Client: The target is an ArsR family transcriptional regulator from Thermoprotei.

Target sequence: MVLKISKSNILKIILDELEEAGGAMRDKDLFEILRRDIPDLSMKEFIRYLLILEFNGCIDVSTIGENLRAVNLIKKCQEKEESSSEEES

Starting nanobody, numbered sequentially: QVQLQESGGGLVQAGGSLRLSCAASGTTISTSHSGWYRQAPGKEREFVATITINGVTFYADSVKGRFTISRDNAKNTVYLQMNSLKPEDTAVYYCAVKEIGRFSTDYEFRYWGQGTQVTVSS

Computed backbone of the complex, before any changes:
């Protein structure tokens, strides 16, 4: 069963997966993991979510070879102001 | 004024080992992504290994299990331990560094060393 997942929930899932992986994953591995929960997630949408996280300083995306990109966790970004009470700033 | 100085290359017999070093100045290895690339004559430069700011490593399939990337943050130095060398590993090996940035659209490694020759004879 596939549920519509909000934008901020998807961003949180990405950060959680990166943390569980020790701070970095290949972008295609991360995409495949996300598609297990969000089967209709497109690559275009996935890239857009990565750009949002990178713009906010939460991740870094680096090209490390032919058709290889790594997504790297930089800092623990939580939800915006609505989630500030849940974690350290 | 970032400078990357590779060393440790040379001639080695197949099956042998070499350890490459990359001493960095003008940038801090512990807050950067670091990698090794190689280029054989007449071929495009290819990825060998990367160690991320978080210490996570990635390897090309052709070297996985034989090469190990590491770093010594106190010496500001990145290493590539190369074991079980094969003639096809013959190339100039380049150290590369990328500093992270909040608004960078440049995903490629920015700084490169001059390279060190590795030659593996049969």
């Amino acid at each position: 069963m596939v549920l519509k997942i909000s934008k901020s929930n998807i961003l949180k899932i990405i950060l959680d997966e990166l943390e569980e992986a020790g701070g970095a994953m290949r972008d295609k591995d991360l995409f495949e993991i996300l598609r297990r929960d969000i089967p209709d997630l497109s690559m275009k949408e996935f890239i857009r979510y990565l750009l949002i996280l990178e713009f906010n300083g939460c991740i870094d995306v680096s090209t490390i070879g032919e058709n290889l990109r790594a997504v790297n966790l930089i800092k623990k970004c939580q939800e915006k102001e609505e989630s500030s009470s849940e974690e350290e700033s | 004024q970032v400078q990357l100085q590779e060393s440790g290359g040379g001639l080695v017999q197949a099956g042998g080992s070499l350890r490459l070093s990359c001493a960095a100045s003008g940038t801090t290895i512990s807050t950067s992504h670091s990698g090794w690339y190689r280029q054989a004559p007449g071929k495009e430069r290819e990825f060998v290994a990367t160690i991320t700011i978080n210490g996570v490593t990635f390897y090309a399939d052709s070297v996985k299990g034989r090469f190990t990337i590491s770093r010594d943050n106190a010496k500001n130095t990145v290493y590539l331990q190369m074991n079980s060398l094969k003639p096809e590993d013959t190339a100039v090996y380049y150290c590369a560094v990328k500093e992270i940035g909040r608004f960078s659209t440049d995903y490629e490694f920015r700084y490169w060393g001059q390279g060190t020759q590795v030659t593996v004879s049969s």

Consultant: The structures here are computed rather than measured, as is every verdict on whether a change strengthens, weakens or maintains binding.

Client: With that nanobody as the template, what does Thr52Ser/Phe58Tyr in CDR2 do?

Consultant: The mutant ranks lower. In the template, Thr52 rests against the target's Asn72, while Phe58 covers a strand surface formed by the target's Ala24, Met25, Arg26, Ile64 and Ala70. Losing a methyl group or adding a hydroxyl could disturb that largely nonpolar fit, but the mutant has no reliable placement to show which matters.

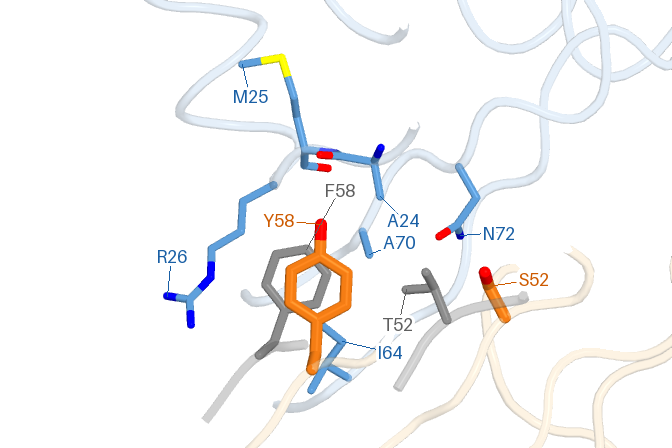
Thr52Ser/Phe58Tyr near the target's Ala24, Ile64, Ala70 and Asn72, with old side chains gray, new ones orange and target residues blue. In every panel, a dashed line is a polar contact in that particular model; a bond that most other predictions lack is treated as absent in the text.

Client: What about Lys98Asn in CDR3?

Consultant: It ranks worse. Lys98 forms a salt bridge with the target's Asp60 and a hydrogen bond with its Ser62. Asparagine, shorter and uncharged, makes no lasting contact, so reach and charge probably both count. The nanobody's framework Tyr37 also loses its hydrogen bond to the backbone of target Ile64.

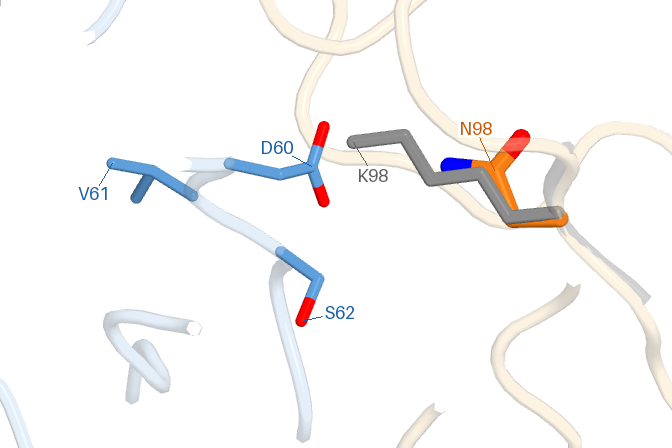
Lys98Asn beside the target's Asp60, Val61 and Ser62.

Client: How does Thr52Phe fare?

Consultant: This one ranks better and becomes the template. Threonine reached only the target's Asn72, whereas the ring also lies against its Ala24, Ile64 and Ala70. Covering that nonpolar patch is the likely benefit. Elsewhere, the nanobody's Tyr37 settles against target Ile64, and its Glu108 against target Thr63.

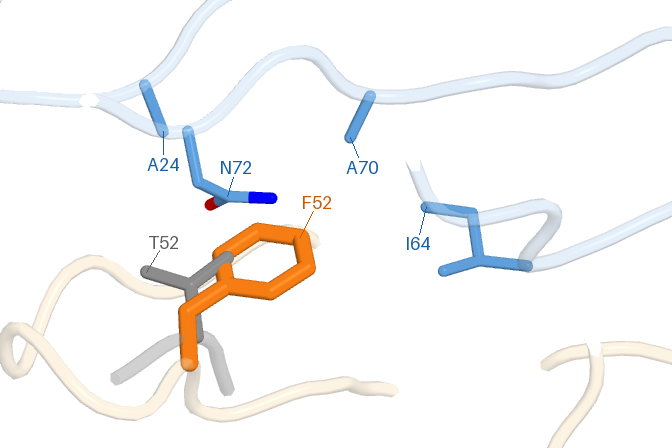
Thr52Phe with the target's Ala24, Ile64, Ala70 and Asn72.

Client: And Lys98Phe/Glu108Val, both in CDR3?

Consultant: The pair ranks far lower, with no dependable binding arrangement. Phenylalanine cannot reproduce the bonds from Lys98 to the target's Asp60, Ser62 and Val61 backbone. That fits the asparagine result, although replacing Glu108 beside target Thr63 may contribute too.

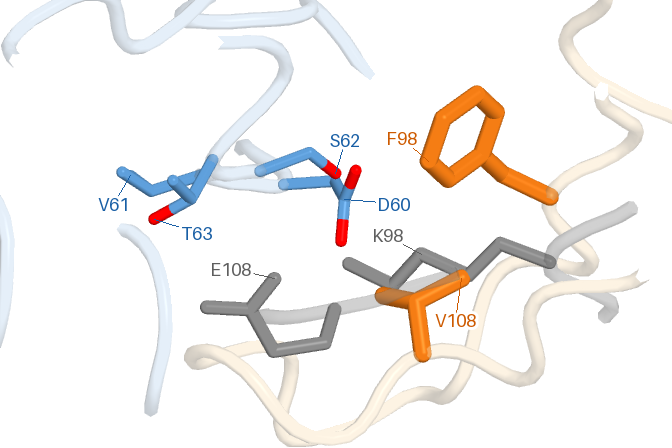
Lys98Phe/Glu108Val near the target's Asp60, Val61, Ser62 and Thr63.

Client: What happens with Asn54Met/Lys98Ser?

Consultant: It ranks much worse. In CDR2, Asn54 hydrogen-bonds to the backbone of the target's Gly23 and Leu73, a role methionine is poorly suited to. Serine at 98 again removes the charge facing target Asp60. The mutant's position on the target is uncertain, and the two effects cannot be separated.

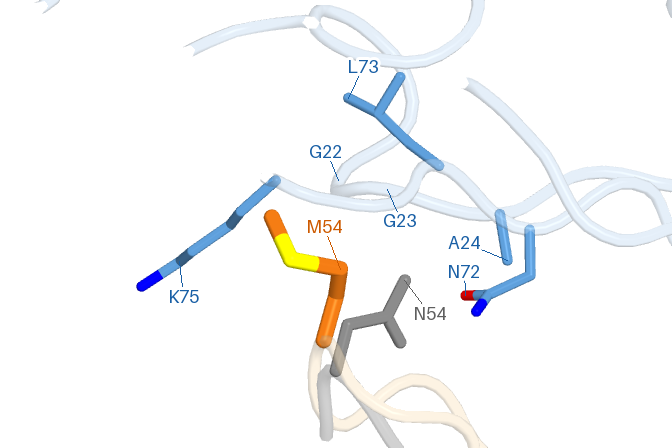
Asn54Met near the target's Gly23, Asn72 and Leu73.

Client: Where does Asn54Thr/Glu108Leu land?

Consultant: Far below the template in rank, and without a convincing pose. Threonine is polar but may be too short for the backbone bonds Asn54 makes, while leucine puts a greasy group beside the target's Thr63. Either could be responsible.

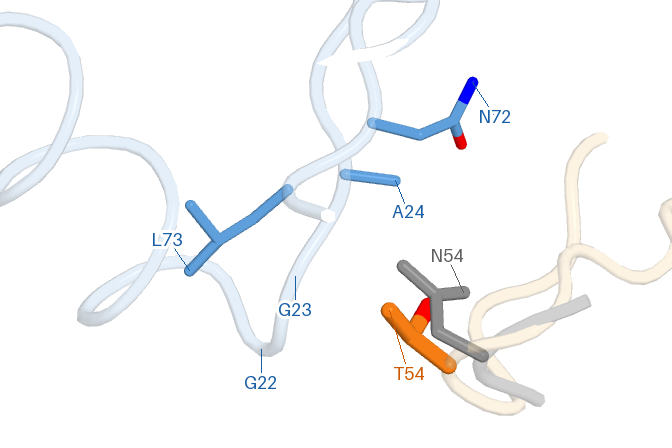
Asn54Thr near the target's Gly23, Asn72 and Leu73.

Client: Next, Phe52Tyr/Glu108Leu?

Consultant: That ranks far worse, and no clear pose emerges. Tyrosine would bring a hydroxyl to the patch around the target's Ala24, Ile64 and Ala70, possibly with no bonding partner. But Glu108Leu was also in the previous mutant, so tyrosine cannot be singled out.

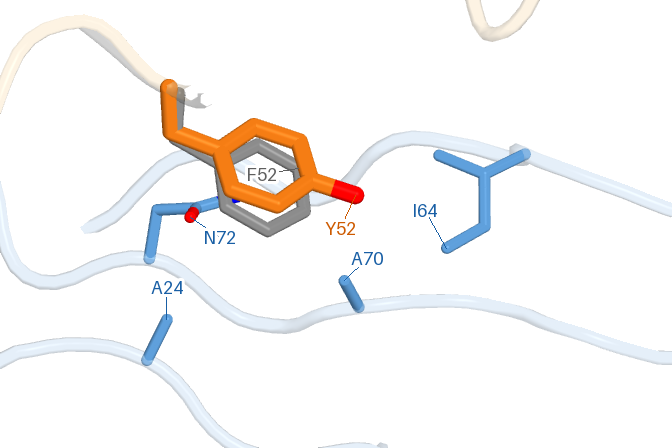
Phe52Tyr laid onto the template's pose, with the target's Ala24, Ile64, Ala70 and Asn72.

Client: How does Phe58Leu/Tyr107Lys compare?

Consultant: It ranks lower. Leu58 only grazes the target's Ile64 and Ala70, giving up the ring's broad coverage. In CDR3, Lys107 trades tyrosine's packing against the target's Val61, Ser62, Thr63 and Arg69 for a salt bridge to Glu54 on a target helix, keeping the backbone hydrogen bond to Thr63. Any benefit from the bridge seems outweighed by the lost packing.

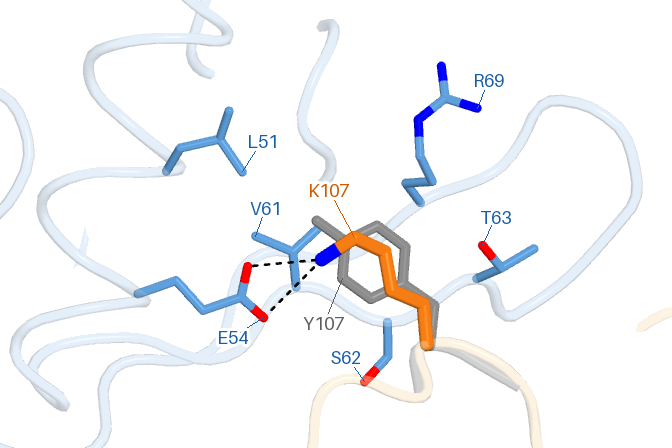
Tyr107Lys with the target's Glu54, Val61, Thr63 and Arg69.

Client: What comes of Phe103Asn/Tyr107Arg?

Consultant: It ranks higher, and both changes enter the template. Arg107 forms a salt bridge with the target's Glu54 while retaining the packing on Val61 and the backbone bond to Thr63. That combination may outweigh sitting near the target's like-charged Arg69. The nanobody's His33 also gains a hydrogen bond to target Asn72. Neither residue at 103 holds a steady contact, so arginine is the likelier cause, though it is not tested alone.

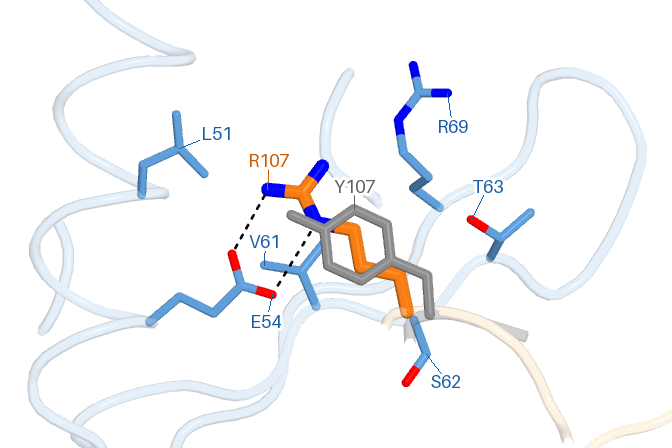
Tyr107Arg with the target's Glu54, Val61, Thr63 and Arg69.

Client: And Phe58Val/Arg107Phe?

Consultant: The ranking drops sharply. Val58 barely reaches the surface that phenylalanine covered. Phe107 picks up nonpolar contacts, including the target's Ile47, Leu50 and Leu51, but loses the Glu54 salt bridge and the Thr63 backbone bond. The nanobody shifts, breaking the hydrogen bond from its Tyr37 to target Ile64. New packing apparently does not repay the loss of the established fit.

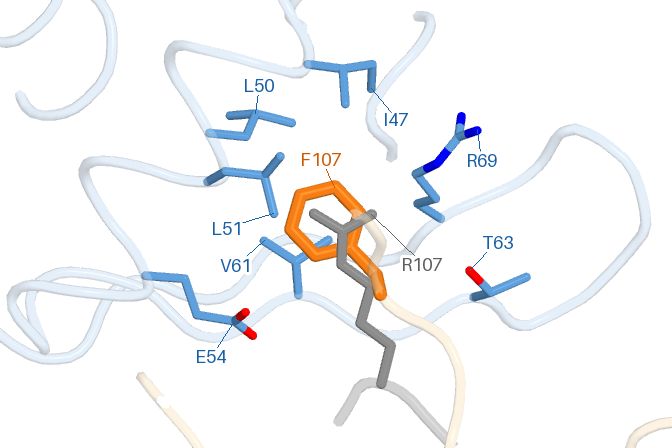
Arg107Phe with the target's Ile47, Leu50, Leu51, Glu54 and Val61.

Client: What does Val56Leu/Thr105Val give?

Consultant: A mutant that ranks much lower. Val56 in CDR2 sits against the target's Ala24, which leucine only brushes despite being larger. Position 105 in CDR3 stays at the fringe, near target Glu54. The nanobody's His33 loses its bond to target Asp60, and its Phe52 leaves target Asn72 while gaining Met25 and Arg26. This suggests a disturbed fit, but does not fully explain so large a drop.

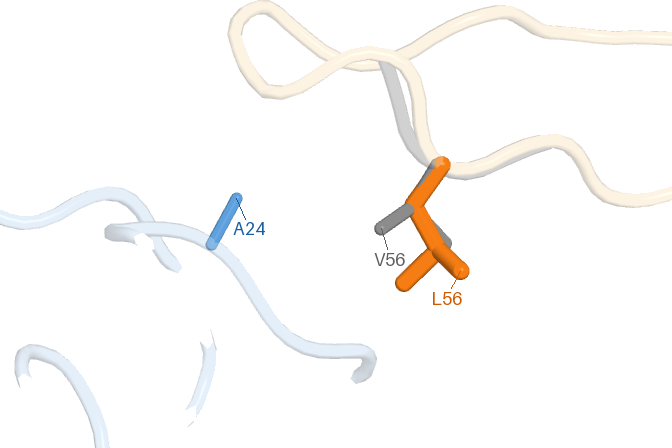
Val56Leu beside the target's Ala24, with the template laid onto the mutant's pose.

Client: How about Phe52Tyr/Phe58Leu?

Consultant: It ranks far worse and has no trustworthy pose. Both of the rings that share the target's Ile64 and Ala70 are altered, one made more polar and the other replaced by a smaller side chain. Each change has already appeared in a lower-ranking pair, which casts suspicion on both without isolating either.

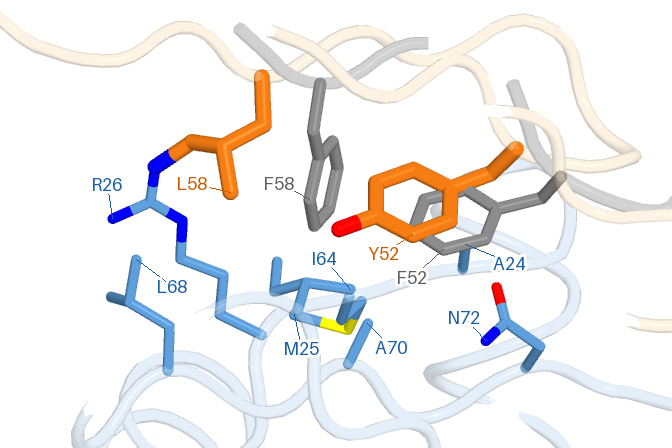
Phe52Tyr/Phe58Leu near the target's Ala24, Arg26, Ile64 and Ala70.

Client: And Phe58Leu/Ser104Thr?

Consultant: The template again ranks better than the mutant. Leu58 keeps contact with the target's Arg26 but lets go of Met25, Ile64 and Ala70. In CDR3, Thr104 loses serine's faint touch on target Glu54. A salt bridge appears between the nanobody's Asp61 and target Arg26, yet it does not seem to make up for the missing ring.

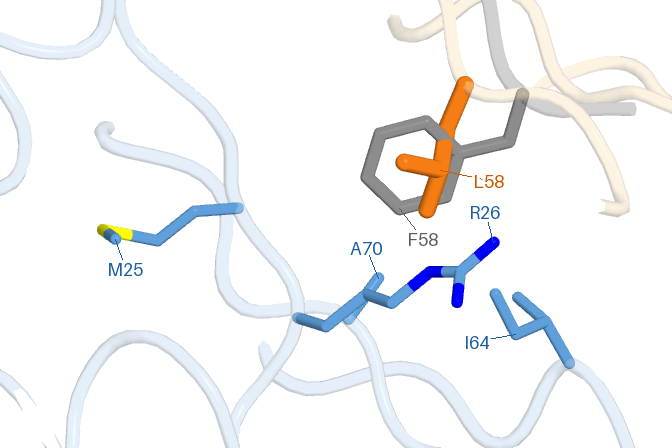
Phe58Leu with the target's Met25, Arg26, Ile64 and Ala70.

Client: What is the result for Ser32Asn/Arg107Asn?

Consultant: It ranks worse. Position 32 in CDR1 makes no persistent contact in either form. Asn107 keeps the backbone bond to the target's Thr63 and lies against its Val61 and Ser62, but the salt bridge to Glu54 is gone. That loss is the most plausible cause.

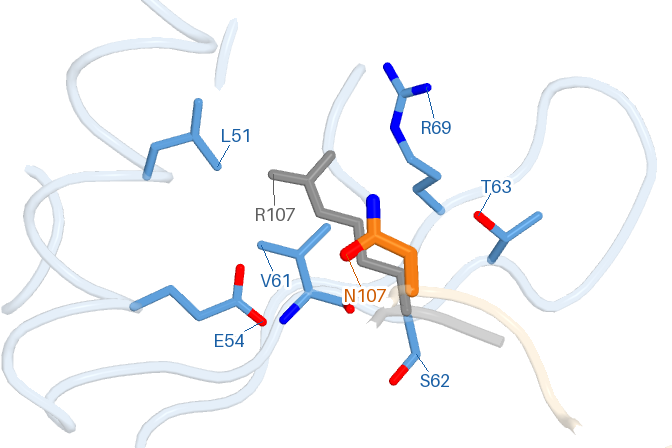
Arg107Asn with the target's Glu54, Val61, Ser62 and Thr63.

Client: What of Thr105Lys/Phe109His in CDR3?

Consultant: It ranks far lower, with no well-defined complex. Phe109 normally leans on the target's Ile64, and the smaller, more polar histidine probably suits that neighbor less. Thr105 only skims target Glu54. Lysine might seem a natural partner for that acid, but nothing shows such a bridge forming, and either change could be at fault.

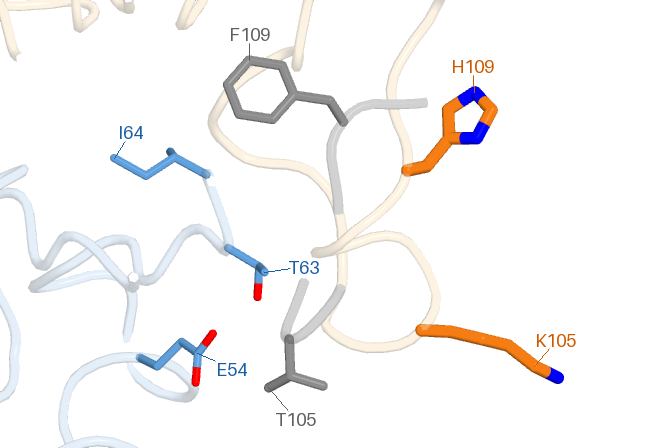
Thr105Lys/Phe109His laid onto the template's pose, with the target's Glu54, Thr63 and Ile64.

Client: How does Phe58Trp/Tyr59Leu in CDR2 do?

Consultant: It ranks better, and the pair is carried into the template. Tryptophan keeps the target's Met25, Arg26 and Ala70 and adds its Ala24 and Leu68, while giving up Ile64. Position 59 has no stable contact before or after. The broader ring is the likely reason, though an indirect effect of Leu59 remains possible.

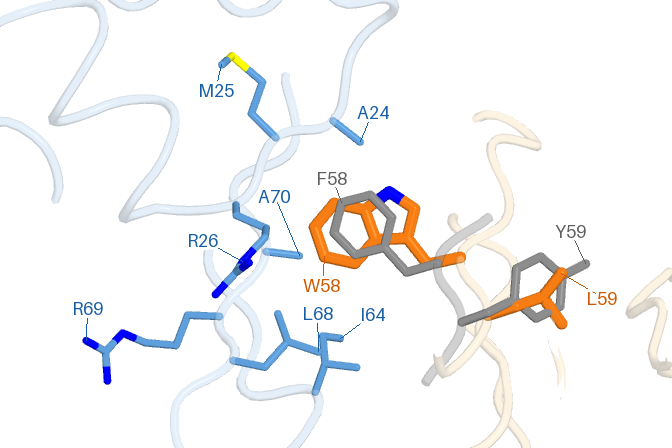
Phe58Trp/Tyr59Leu with the target's Ala24, Met25, Arg26, Leu68 and Ala70.

Client: What about Phe52Leu?

Consultant: On its own, that change ranks much worse. Leucine retains only the target's Ala70, losing Ala24, Ile64 and Asn72. The nanobody's Val56 and Trp58 also come away from target Ala24. Being hydrophobic is apparently not enough here, and the flat ring may help seat its neighbors.

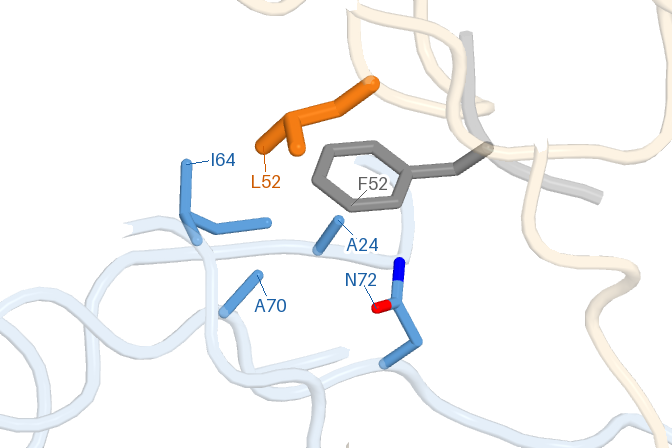
Phe52Leu with the target's Ala24, Ile64, Ala70 and Asn72.

Client: And Phe52Ser?

Consultant: It ranks lower. Serine makes only glancing contact with the target's Ala24 and Asn72. The nanobody's Trp58 gains target Ile64, but its Phe109 loses that contact, and its Lys98 loses the hydrogen bonds to target Val61 and Ser62. The contacts do not explain why serine costs less than leucine.

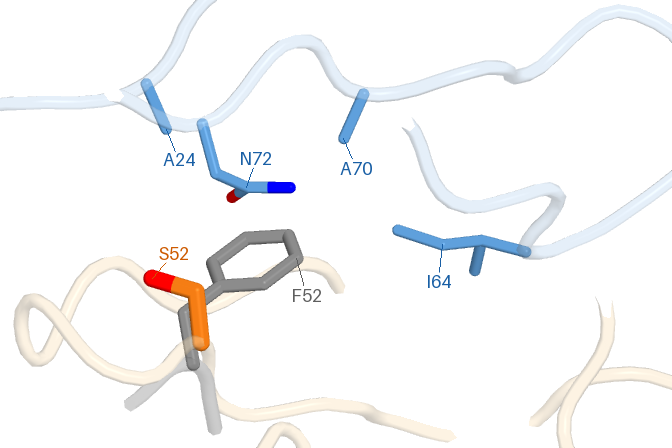
Phe52Ser with the target's Ala24, Ile64, Ala70 and Asn72.

Client: Which design ranks highest overall?

Consultant: The one carrying Thr52Phe/Phe58Trp/Tyr59Leu/Phe103Asn/Tyr107Arg. It ranks far better than the starting nanobody, and its interface is predicted with confidence.

Its sequence is: QVQLQESGGGLVQAGGSLRLSCAASGTTISTSHSGWYRQAPGKEREFVATIFINGVTWLADSVKGRFTISRDNAKNTVYLQMNSLKPEDTAVYYCAVKEIGRNSTDREFRYWGQGTQVTVSS

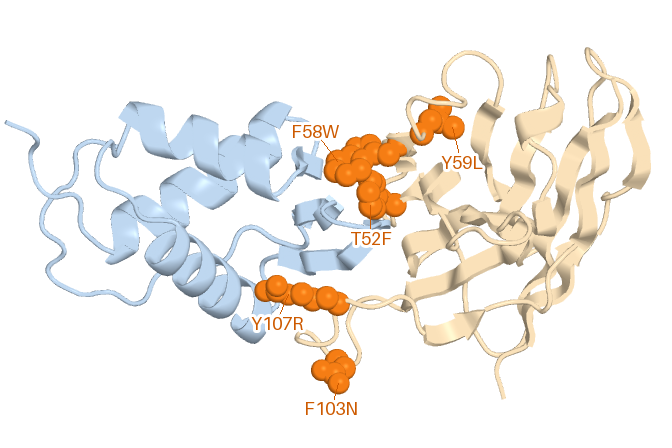
The whole final complex, with the target pale blue, the nanobody pale orange and side chains that differ from the start as orange spheres.

Client: So what does this target want from a binder?

Consultant: The predictions favor aromatic coverage of its strands, together with positive charges placed at its acidic residues. On the nanobody, that means phenylalanine at 52 over the target's Ala24, Ile64, Ala70 and Asn72, and a large ring at 58, with tryptophan in the best design. The nanobody's Tyr37, Phe47 and Phe109 complete the enclosure of target Ile64.

In CDR3, they favor Lys98 facing the target's Asp60, and Arg107 reaching its Glu54 while pairing backbone to backbone with its Thr63. The nanobody's His33 and Glu108 add hydrogen bonds, and its Val56 and Ile100 add packing. The evidence is firmest for Phe52 and Lys98, the positions changed singly.

The predictions argue against smaller side chains at 52 or 58 and against removing the charge at 98 or 107. Tyrosine at 52 or 58, and replacements at 54, 56, 108 or 109, also call for caution, though those appear only in paired changes.